The target was a bacterial YdhG-like domain-containing protein.

Target sequence: MTLKTRPSDASVADFLAAVEHPTRRADALVLLALFERITGEAAVLWGETIVGFGGYDYQRQGETLQWMQTGFSPRKQNLSIYVMNGFSDYTAQLAKLGKHKTSVSCLYINKLADVDLTVLEAILADSWAKMRAGQRIC

Starting minibinder: QNFLEELENFFNKAEVEFMAETKTVEIDGKEEEVFHVMLNAEGNYIVMPFFKEDLDDELKELLEMLANGEKLSTPDLMELRILLIRFFQ

Predicted structure:
């Protein structure tokens, strides 16, 4: 059994250039630069729409599968940001971030102008360090 | 495509709970196995039926895991959301 959402050789630059919404396209390029700076790694397109960084193994039904350690996806309605260690450590930072919503491991932002990029960078840098240390929500 | 937009908006809510159960239904004298999948966020619900024969192997596996009461990992939950969106595209 294999995941449908896997890393690919597709060009991240081509994917981002094709984002139709001008503000979302510009914001996605800012996020790309931010994530590359934080992680020190090249972006990889996962599936069709997810710009991912790093990787870790996890188990499903005894099979070893791979997932990204962090990343983002420019969606039709927002920017989705993947914080794979969850948000329990970030209550104070999220309160200062600006407009956002969260789920278990997803941070949703309408546009980067709505948020404090310094606060966002702090959350993402801490999450990256923890994910590299193996601290994830399984 | 009102349902696809509704589903995408639902996944943008804070906490989305997934539940599934398998039911056997009779259609024209034959039994069919169906997943009933319920999404719950902030007291709002979406219920979706799926015939097992319409599902690819990965979506079927994830829904079977939910229906059996297994805890899905965070990447499994993210993949499930992606696959449900693709199913309705």
């Amino acid at each position: 059994m294999t995941l449908k959402t896997r890393p690919s050789d597709a060009s991240v630059a081509d994917f981002l250039a094709a984002v139709e919404h001008p503000t979302r396209r510009a914001d996605a390029l800012v996020l790309l630069a931010l994530f590359e700076r934080i992680t020190g790694e090249a972006a990889v397109l996962w599936g069709e729409t997810i710009v991912g960084f790093g990787g870790y193994d996890y188990q499903r039904q005894g099979e070893t599968l791979q997932w990204m350690q962090t990343g983002f996806s420019p969606r039709k309605q927002n920017l989705s940001i993947y914080v794979m260690n969850g948000f329990s450590d970030y209550t104070a930072q999220l309160a200062k971030l600006g407009k956002h919503k969260t789920s278990v491991s997803c941070l949703y932002i309408n546009k980067l102008a709505d948020v404090d990029l310094t606060v966002l960078e702090a959350i993402l840098a801490d999450s990256w360090a923890k994910m590299r240390a193996g601290q994830r929500i399984c | 495509q009102n349902f696809l937009e509704e589903l995408e908006n639902f996944f943008n809510k804070a906490e989305v709970e997934f539940m599934a159960e398998t039911k056997t239904v009779e259609i024209d004298g034959k039994e069919e196995e169906v997943f009933h999948v319920m999404l719950n966020a902030e007291g709002n619900y979406i219920v979706m039926p799926f015939f097992k024969e319409d599902l690819d192997d990965e979506l079927k596996e994830l829904l079977e895991m939910l229906a059996n009461g297994e805890k899905l990992s965070t990447p499994d939950l993210m993949e499930l959301r992606i696959l449900l969106i693709r199913f309705f595209q």

All structures and binding outcomes described here came from computational prediction, and none was measured.

The first variant was E70P, in a binder loop where the glutamate hydrogen-bonded to the target's Q61. The complex was predicted to form far less readily. No reliable pose emerged. Proline cannot make that side-chain bond and restricts the backbone, and either may have disturbed the loop leading into helix 3.

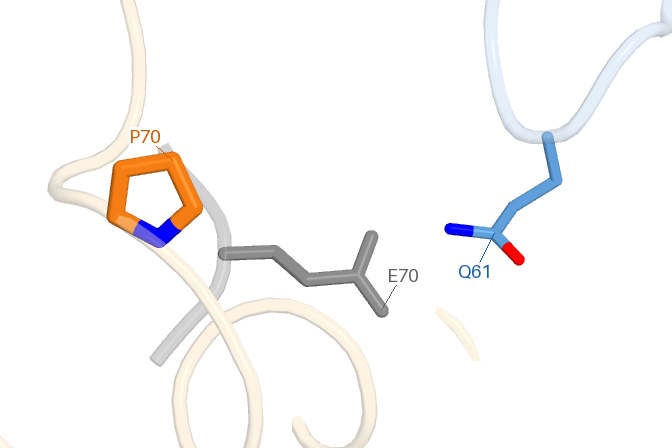
E70P laid onto the earlier design's pose near target Q61, with the old side chain gray, the new one orange and target residues blue. In every panel, a dashed line is a polar contact in that particular model; the text goes by what most predictions agree on, which may be fewer bonds.

T74W replaced a helix 3 threonine that rested against the target's M84. The edit was predicted to be highly detrimental to binding. The binder could no longer be placed with confidence, probably because an indole was too large for the space between the proteins.

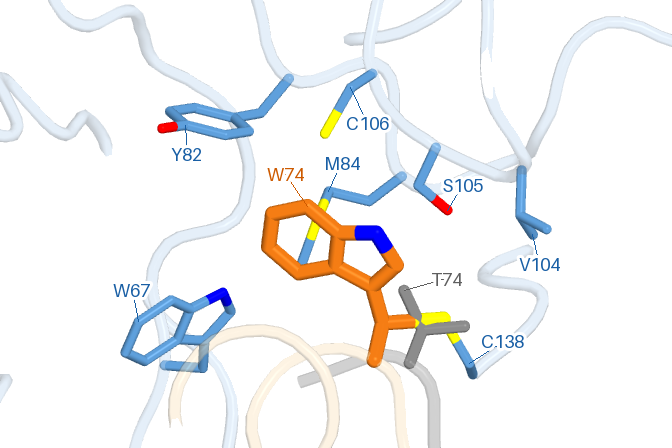
T74W with target W67, Y82, M84, V104, S105, C106 and C138.

E58A removed a helix 2 glutamate that lay against the target's M1, L3 and R60, hydrogen-bonded to the K4 backbone and formed a salt bridge with R60. The modelled hold on the target was essentially unchanged, and the baseline stood. Alanine touched target T2 and K4 instead. The binder's E61 and D76 also paired with R60, which may have made this acid dispensable.

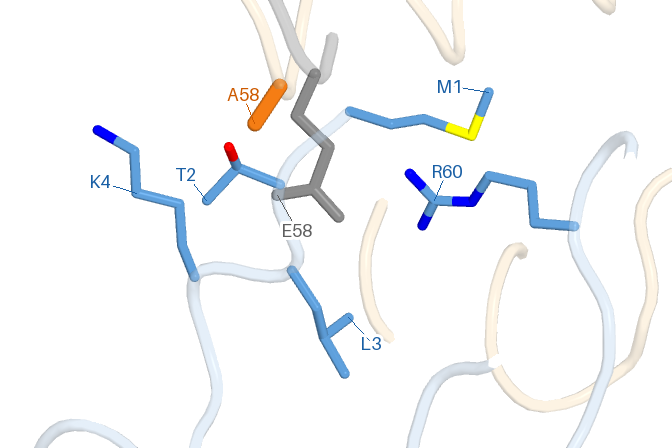
E58A with target M1, T2, L3, K4 and R60.

S73W changed a loop serine that only grazed the target's Y58 and C138. Predicted affinity moved sharply downward. There was no trustworthy pose to inspect, but the start of helix 3 probably sat too close to the target to admit a tryptophan.

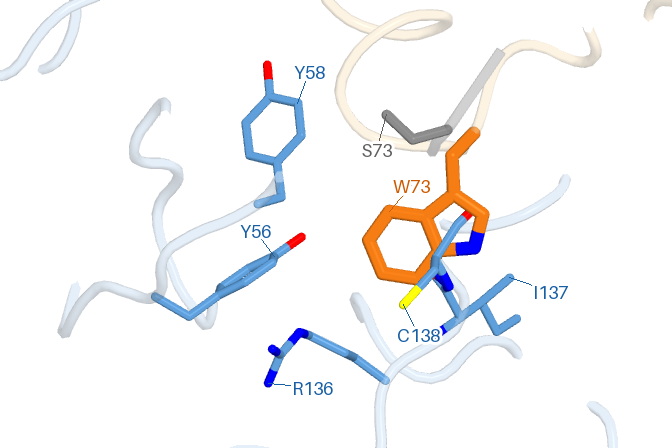
S73W laid onto the earlier design's pose, with target Y56, Y58, R136, I137 and C138.

D57A took the charge off a helix 2 residue that brushed the target's M1. It was not expected to alter affinity appreciably and was not kept. Alanine brushed M1 in the same way, as one might expect of a peripheral position.

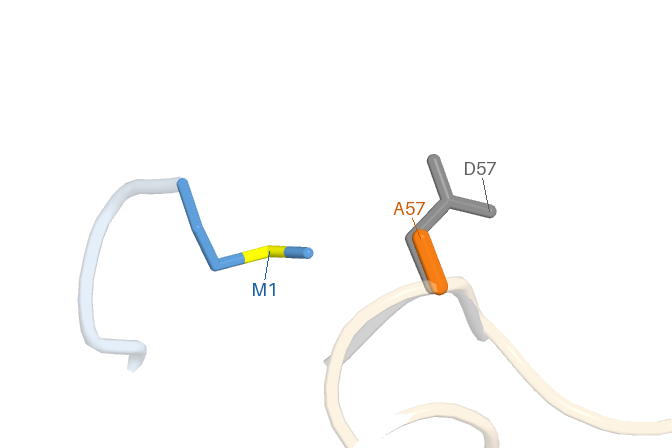
D57A beside target M1.

M78F changed the helix 3 methionine nestled against the target's W67, Y82 and M84. The complex was predicted to form less readily. Phenylalanine kept those partners and reached target C106, but the binder's E58, E61 and E79 lost packing against target R60, M1 and L3, respectively. The rigid ring may have fitted this hydrophobic patch only by shifting the binder.

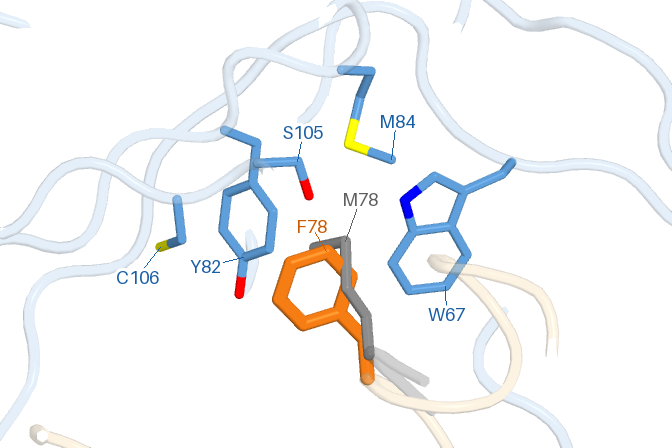
M78F with target W67, Y82, M84, S105 and C106.

D76P replaced a helix 3 aspartate that hydrogen-bonded to the target's Y58 and lay against R60 in a salt bridge. The prediction was that this would severely harm binding. No dependable pose remained. Proline removed both the carboxylate and a backbone amide hydrogen, so lost polar bonds and a disturbed helix were both plausible causes.

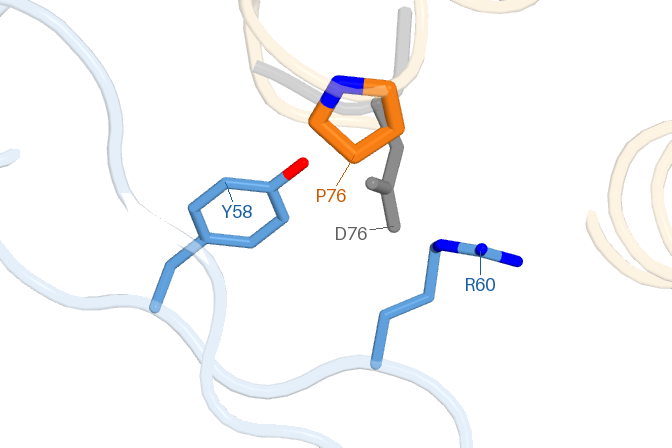
D76P with target Y58 and R60.

E5D shortened a helix 1 glutamate that had no consistent contact with the target. The computed hold tightened, and this variant became the baseline. The aspartate formed a salt bridge with target K76, while the binder's E8 paired with R75 and its N12 settled against Y108. The shorter acid seemed to help seat helix 1 along this basic target loop.

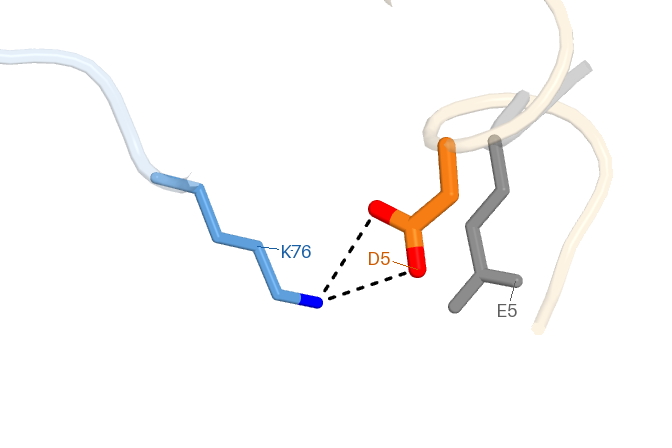
E5D beside target K76.

E8I+K71R+L83F changed a glutamate paired with the target's R75, a loop lysine with no lasting target contact, and a leucine lying against target K4. Predicted affinity dropped steeply. I8 only skimmed target Q77, R71 found no regular partner, and F83 lay against L3 instead. The binder's D57 also lost a salt bridge to target K4, and F11 its backbone bond to Y108. Losing the R75 pairing may have mattered, but the three edits could not be separated.

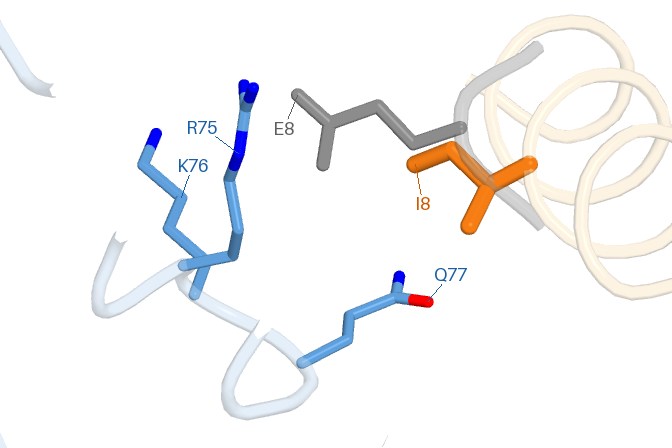
E8I with target R75, K76 and Q77.

T74A trimmed the helix 3 threonine, which in this baseline only lightly touched the target's M84, V104, S105, I137 and C138. It was predicted to boost affinity and was carried forward. Alanine packed against target I137, the binder's D76 and I82 gained packing on Y58 and T5, and its E42 formed a salt bridge with K101. Taken with T74W, this suggested a cramped site where a small side chain let the helix sit closer.

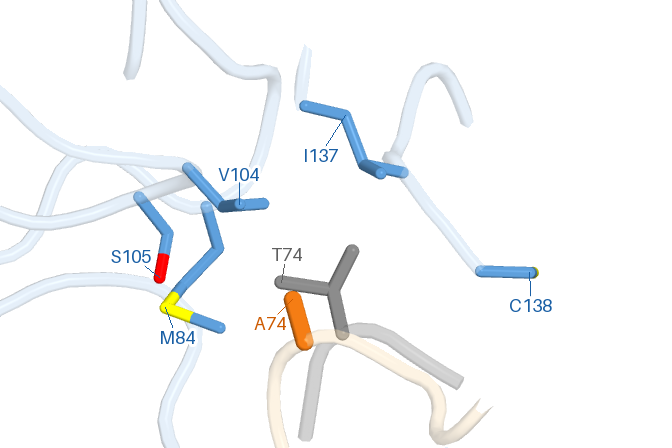
T74A with target M84, V104, S105, I137 and C138.

F11K replaced a helix 1 phenylalanine whose backbone hydrogen-bonded to the target's Y108. The modelled complex formed less readily. Lysine made no steady contact, and the binder's D5 and N12 lost their bonds to target K76 and N78. Since the original contact ran through the backbone, the ring probably served by holding helix 1 in position.

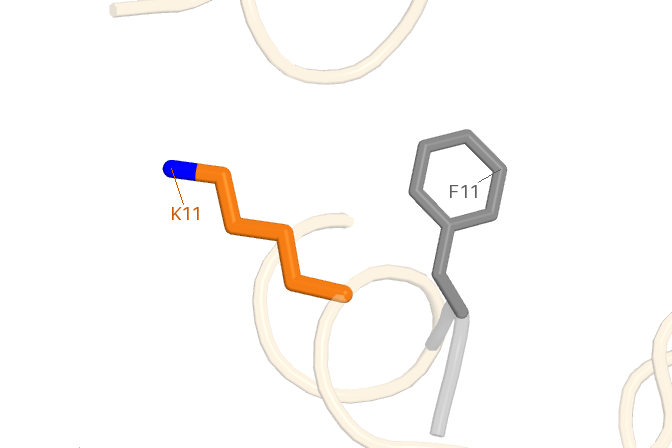
F11K, with no target residue close enough to be drawn.

N9T+N12Q+V16K changed an asparagine that grazed the target's Q77, another that hydrogen-bonded to target N78, and a loop valine with no persistent target contact. Together they were predicted to benefit binding, and they gave the new baseline. T9 still grazed Q77, Q12 kept the N78 bond and added packing on Y108, and K16 lay against target S103, to which the binder's E15 now hydrogen-bonded. The binder's M78 also reached target C106. These gains apparently outweighed the loss of the D5 salt bridge and of the bonds from binder F11 and R81 to Y108, though no single edit could be credited.

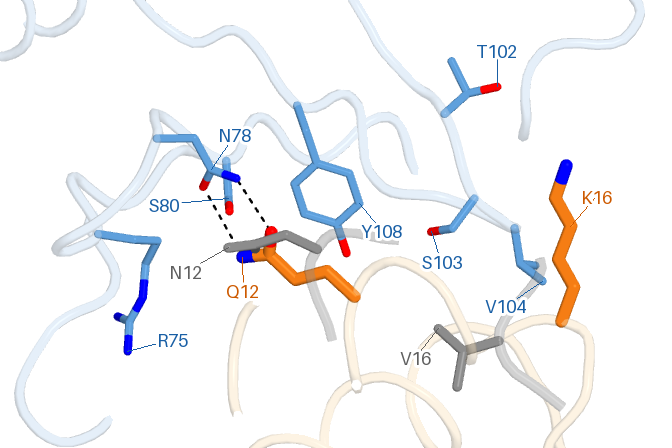
N12Q+V16K with target R75, N78, S80, T102, S103, V104 and Y108.

R86A removed a helix 3 arginine in glancing contact with the target's K4 and T5. The predicted hold stayed about the same, and the edit was left out. Alanine made no regular contact, and the binder's D56 and E58 lost packing on K4, suggesting that these fringe interactions contributed little.

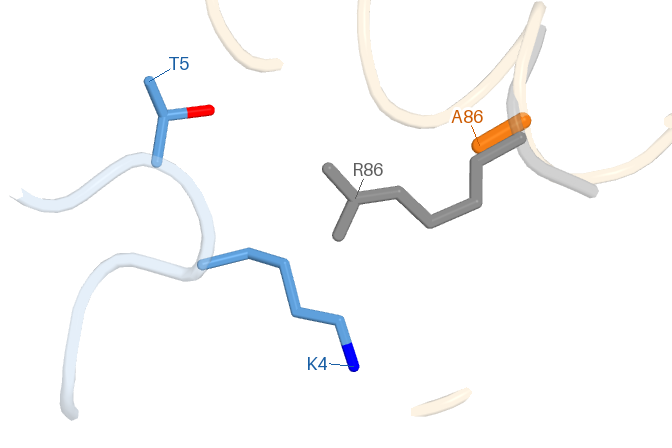
R86A with target K4 and T5.

M78I changed the methionine that now packed against the target's W67, Y82, M84 and C106. Computed affinity hardly moved, so methionine stayed. Isoleucine kept the same partners, and the binder's R81 regained its hydrogen bond to target Y108. The patch seemed to accept a medium-sized aliphatic side chain more easily than the phenyl ring tried earlier.

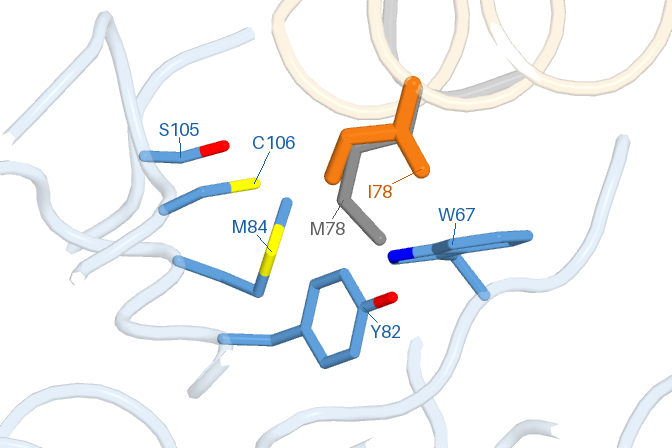
M78I with target W67, Y82, M84, S105 and C106.

F11K was tried again on the current baseline, where the phenylalanine had no steady target contact. It was predicted to reduce affinity greatly. Lysine found no partner either, the binder's Q12 lost target N78 and Y108, and its D5 came away from K76. Both F11K variants thus loosened helix 1 contacts, supporting an indirect, structural role for the ring.

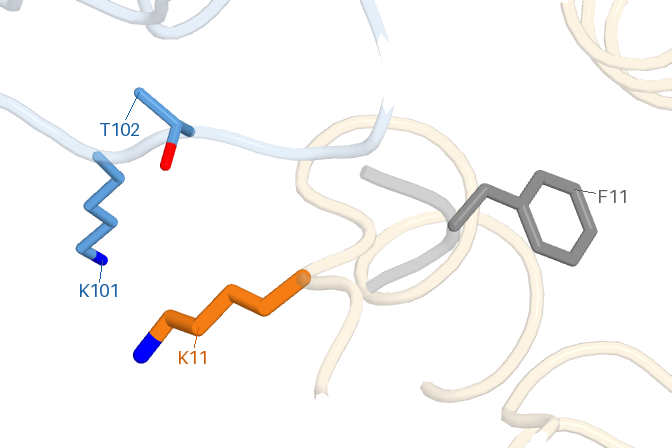
F11K with the old binder laid onto the new pose, near target K101 and T102.

E79I replaced a helix 3 glutamate that lay against the target's L3 and T5 and hydrogen-bonded to the K4 and T5 backbone and the T5 side chain. The complex was expected to form much less readily. Isoleucine packed on target W67 instead, and the binder's D56 and D57 lost packing on K4 and M1. A hydrocarbon side chain could not replace the hydrogen bonds, which had probably pinned the target's N-terminal segment in place.

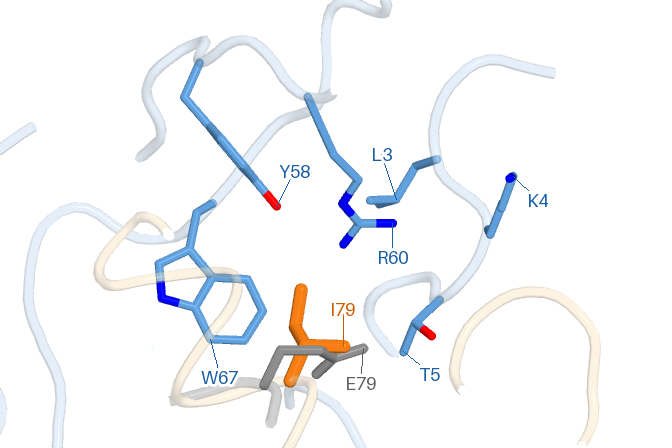
E79I with target L3, K4, T5, Y58, R60 and W67.

K13Y changed a helix 1 lysine with no consistent target partner. The edit was predicted to be roughly neutral for binding and was not adopted. Tyrosine packed against target K101 and Y108, and the binder's K16 bonded to the target's T102 backbone, but E15 lost its bond to S103. The gains and the loss may have cancelled.

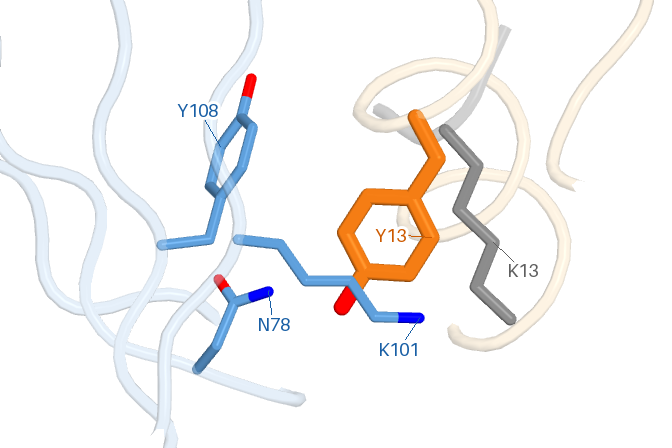
K13Y with target N78, K101 and Y108.

E15M replaced the helix 1 glutamate that lay against the target's S103 and hydrogen-bonded to it. The modelled hold loosened. Methionine made only slight contact with S103, and its thioether was probably a poor substitute for a carboxylate beside the serine hydroxyl.

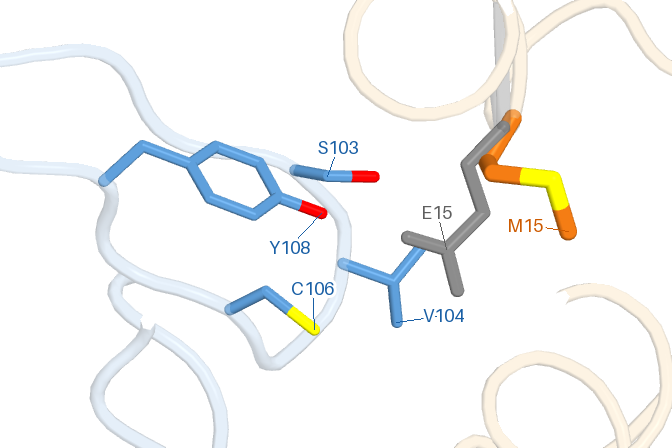
E15M with target S103, V104, C106 and Y108.

V25A trimmed a valine in the binder's first strand that had no lasting contact with the target. Predicted affinity stayed about level, and the baseline was retained. Alanine made no contact either, consistent with a position outside the interface.

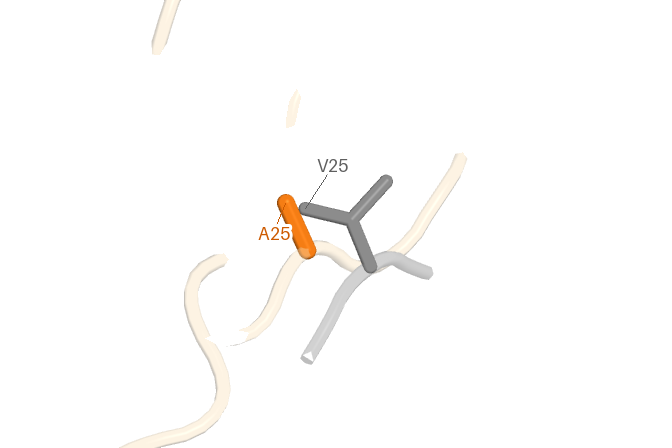
V25A, with no target residue near enough to be drawn.

The best design carried E5D+N9T+N12Q+V16K+T74A. It was predicted to bind far better than the starting design, with a confidently modelled interface.

Final sequence: QNFLDELETFFQKAEKEFMAETKTVEIDGKEEEVFHVMLNAEGNYIVMPFFKEDLDDELKELLEMLANGEKLSAPDLMELRILLIRFFQ

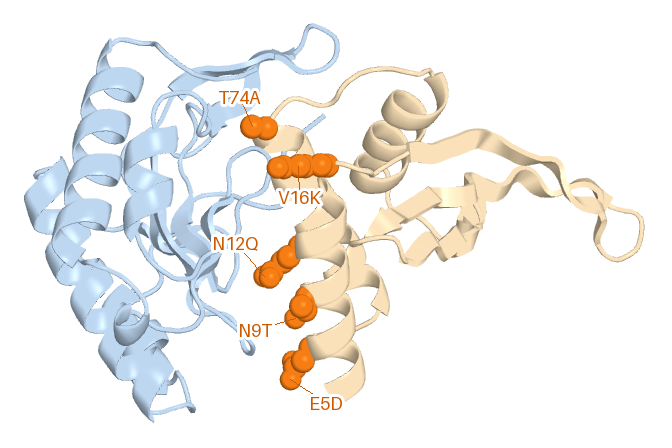
The whole final complex, with the target pale blue, the binder pale orange and side chains that differ from the start as orange spheres.

The predictions favored a binder with helix 3 seated closely against the target. That meant a medium-sized aliphatic residue, methionine or isoleucine, at binder position 78 against target W67, Y82, M84 and C106, with neighboring P75 resting on Y58 and W67. They favored small residues at binder 73 and 74, particularly alanine at 74 beside target I137. Around this center they favored acids: binder E79 for the target's K4 and T5 backbone, and D76 for Y58 and R60, although D76 was tested only against proline.

On helix 1, they favored aspartate at binder 5 near target K76, glutamate at 15 for S103, and phenylalanine at 11, apparently as structural support. Binder T9, Q12 and K16 were favored as a set, with Q12 reaching target N78 and Y108, while E8 paired with R75 but was never changed alone. Binder positions 13, 25, 57, 58 and 86 tolerated the substitutions tried. The changes to avoid, by these predictions, were tryptophan at binder 73 or 74, phenylalanine at 78, proline at 70 or 76, lysine at 11, and hydrophobic replacements for the hydrogen-bonding glutamates at 15 and 79.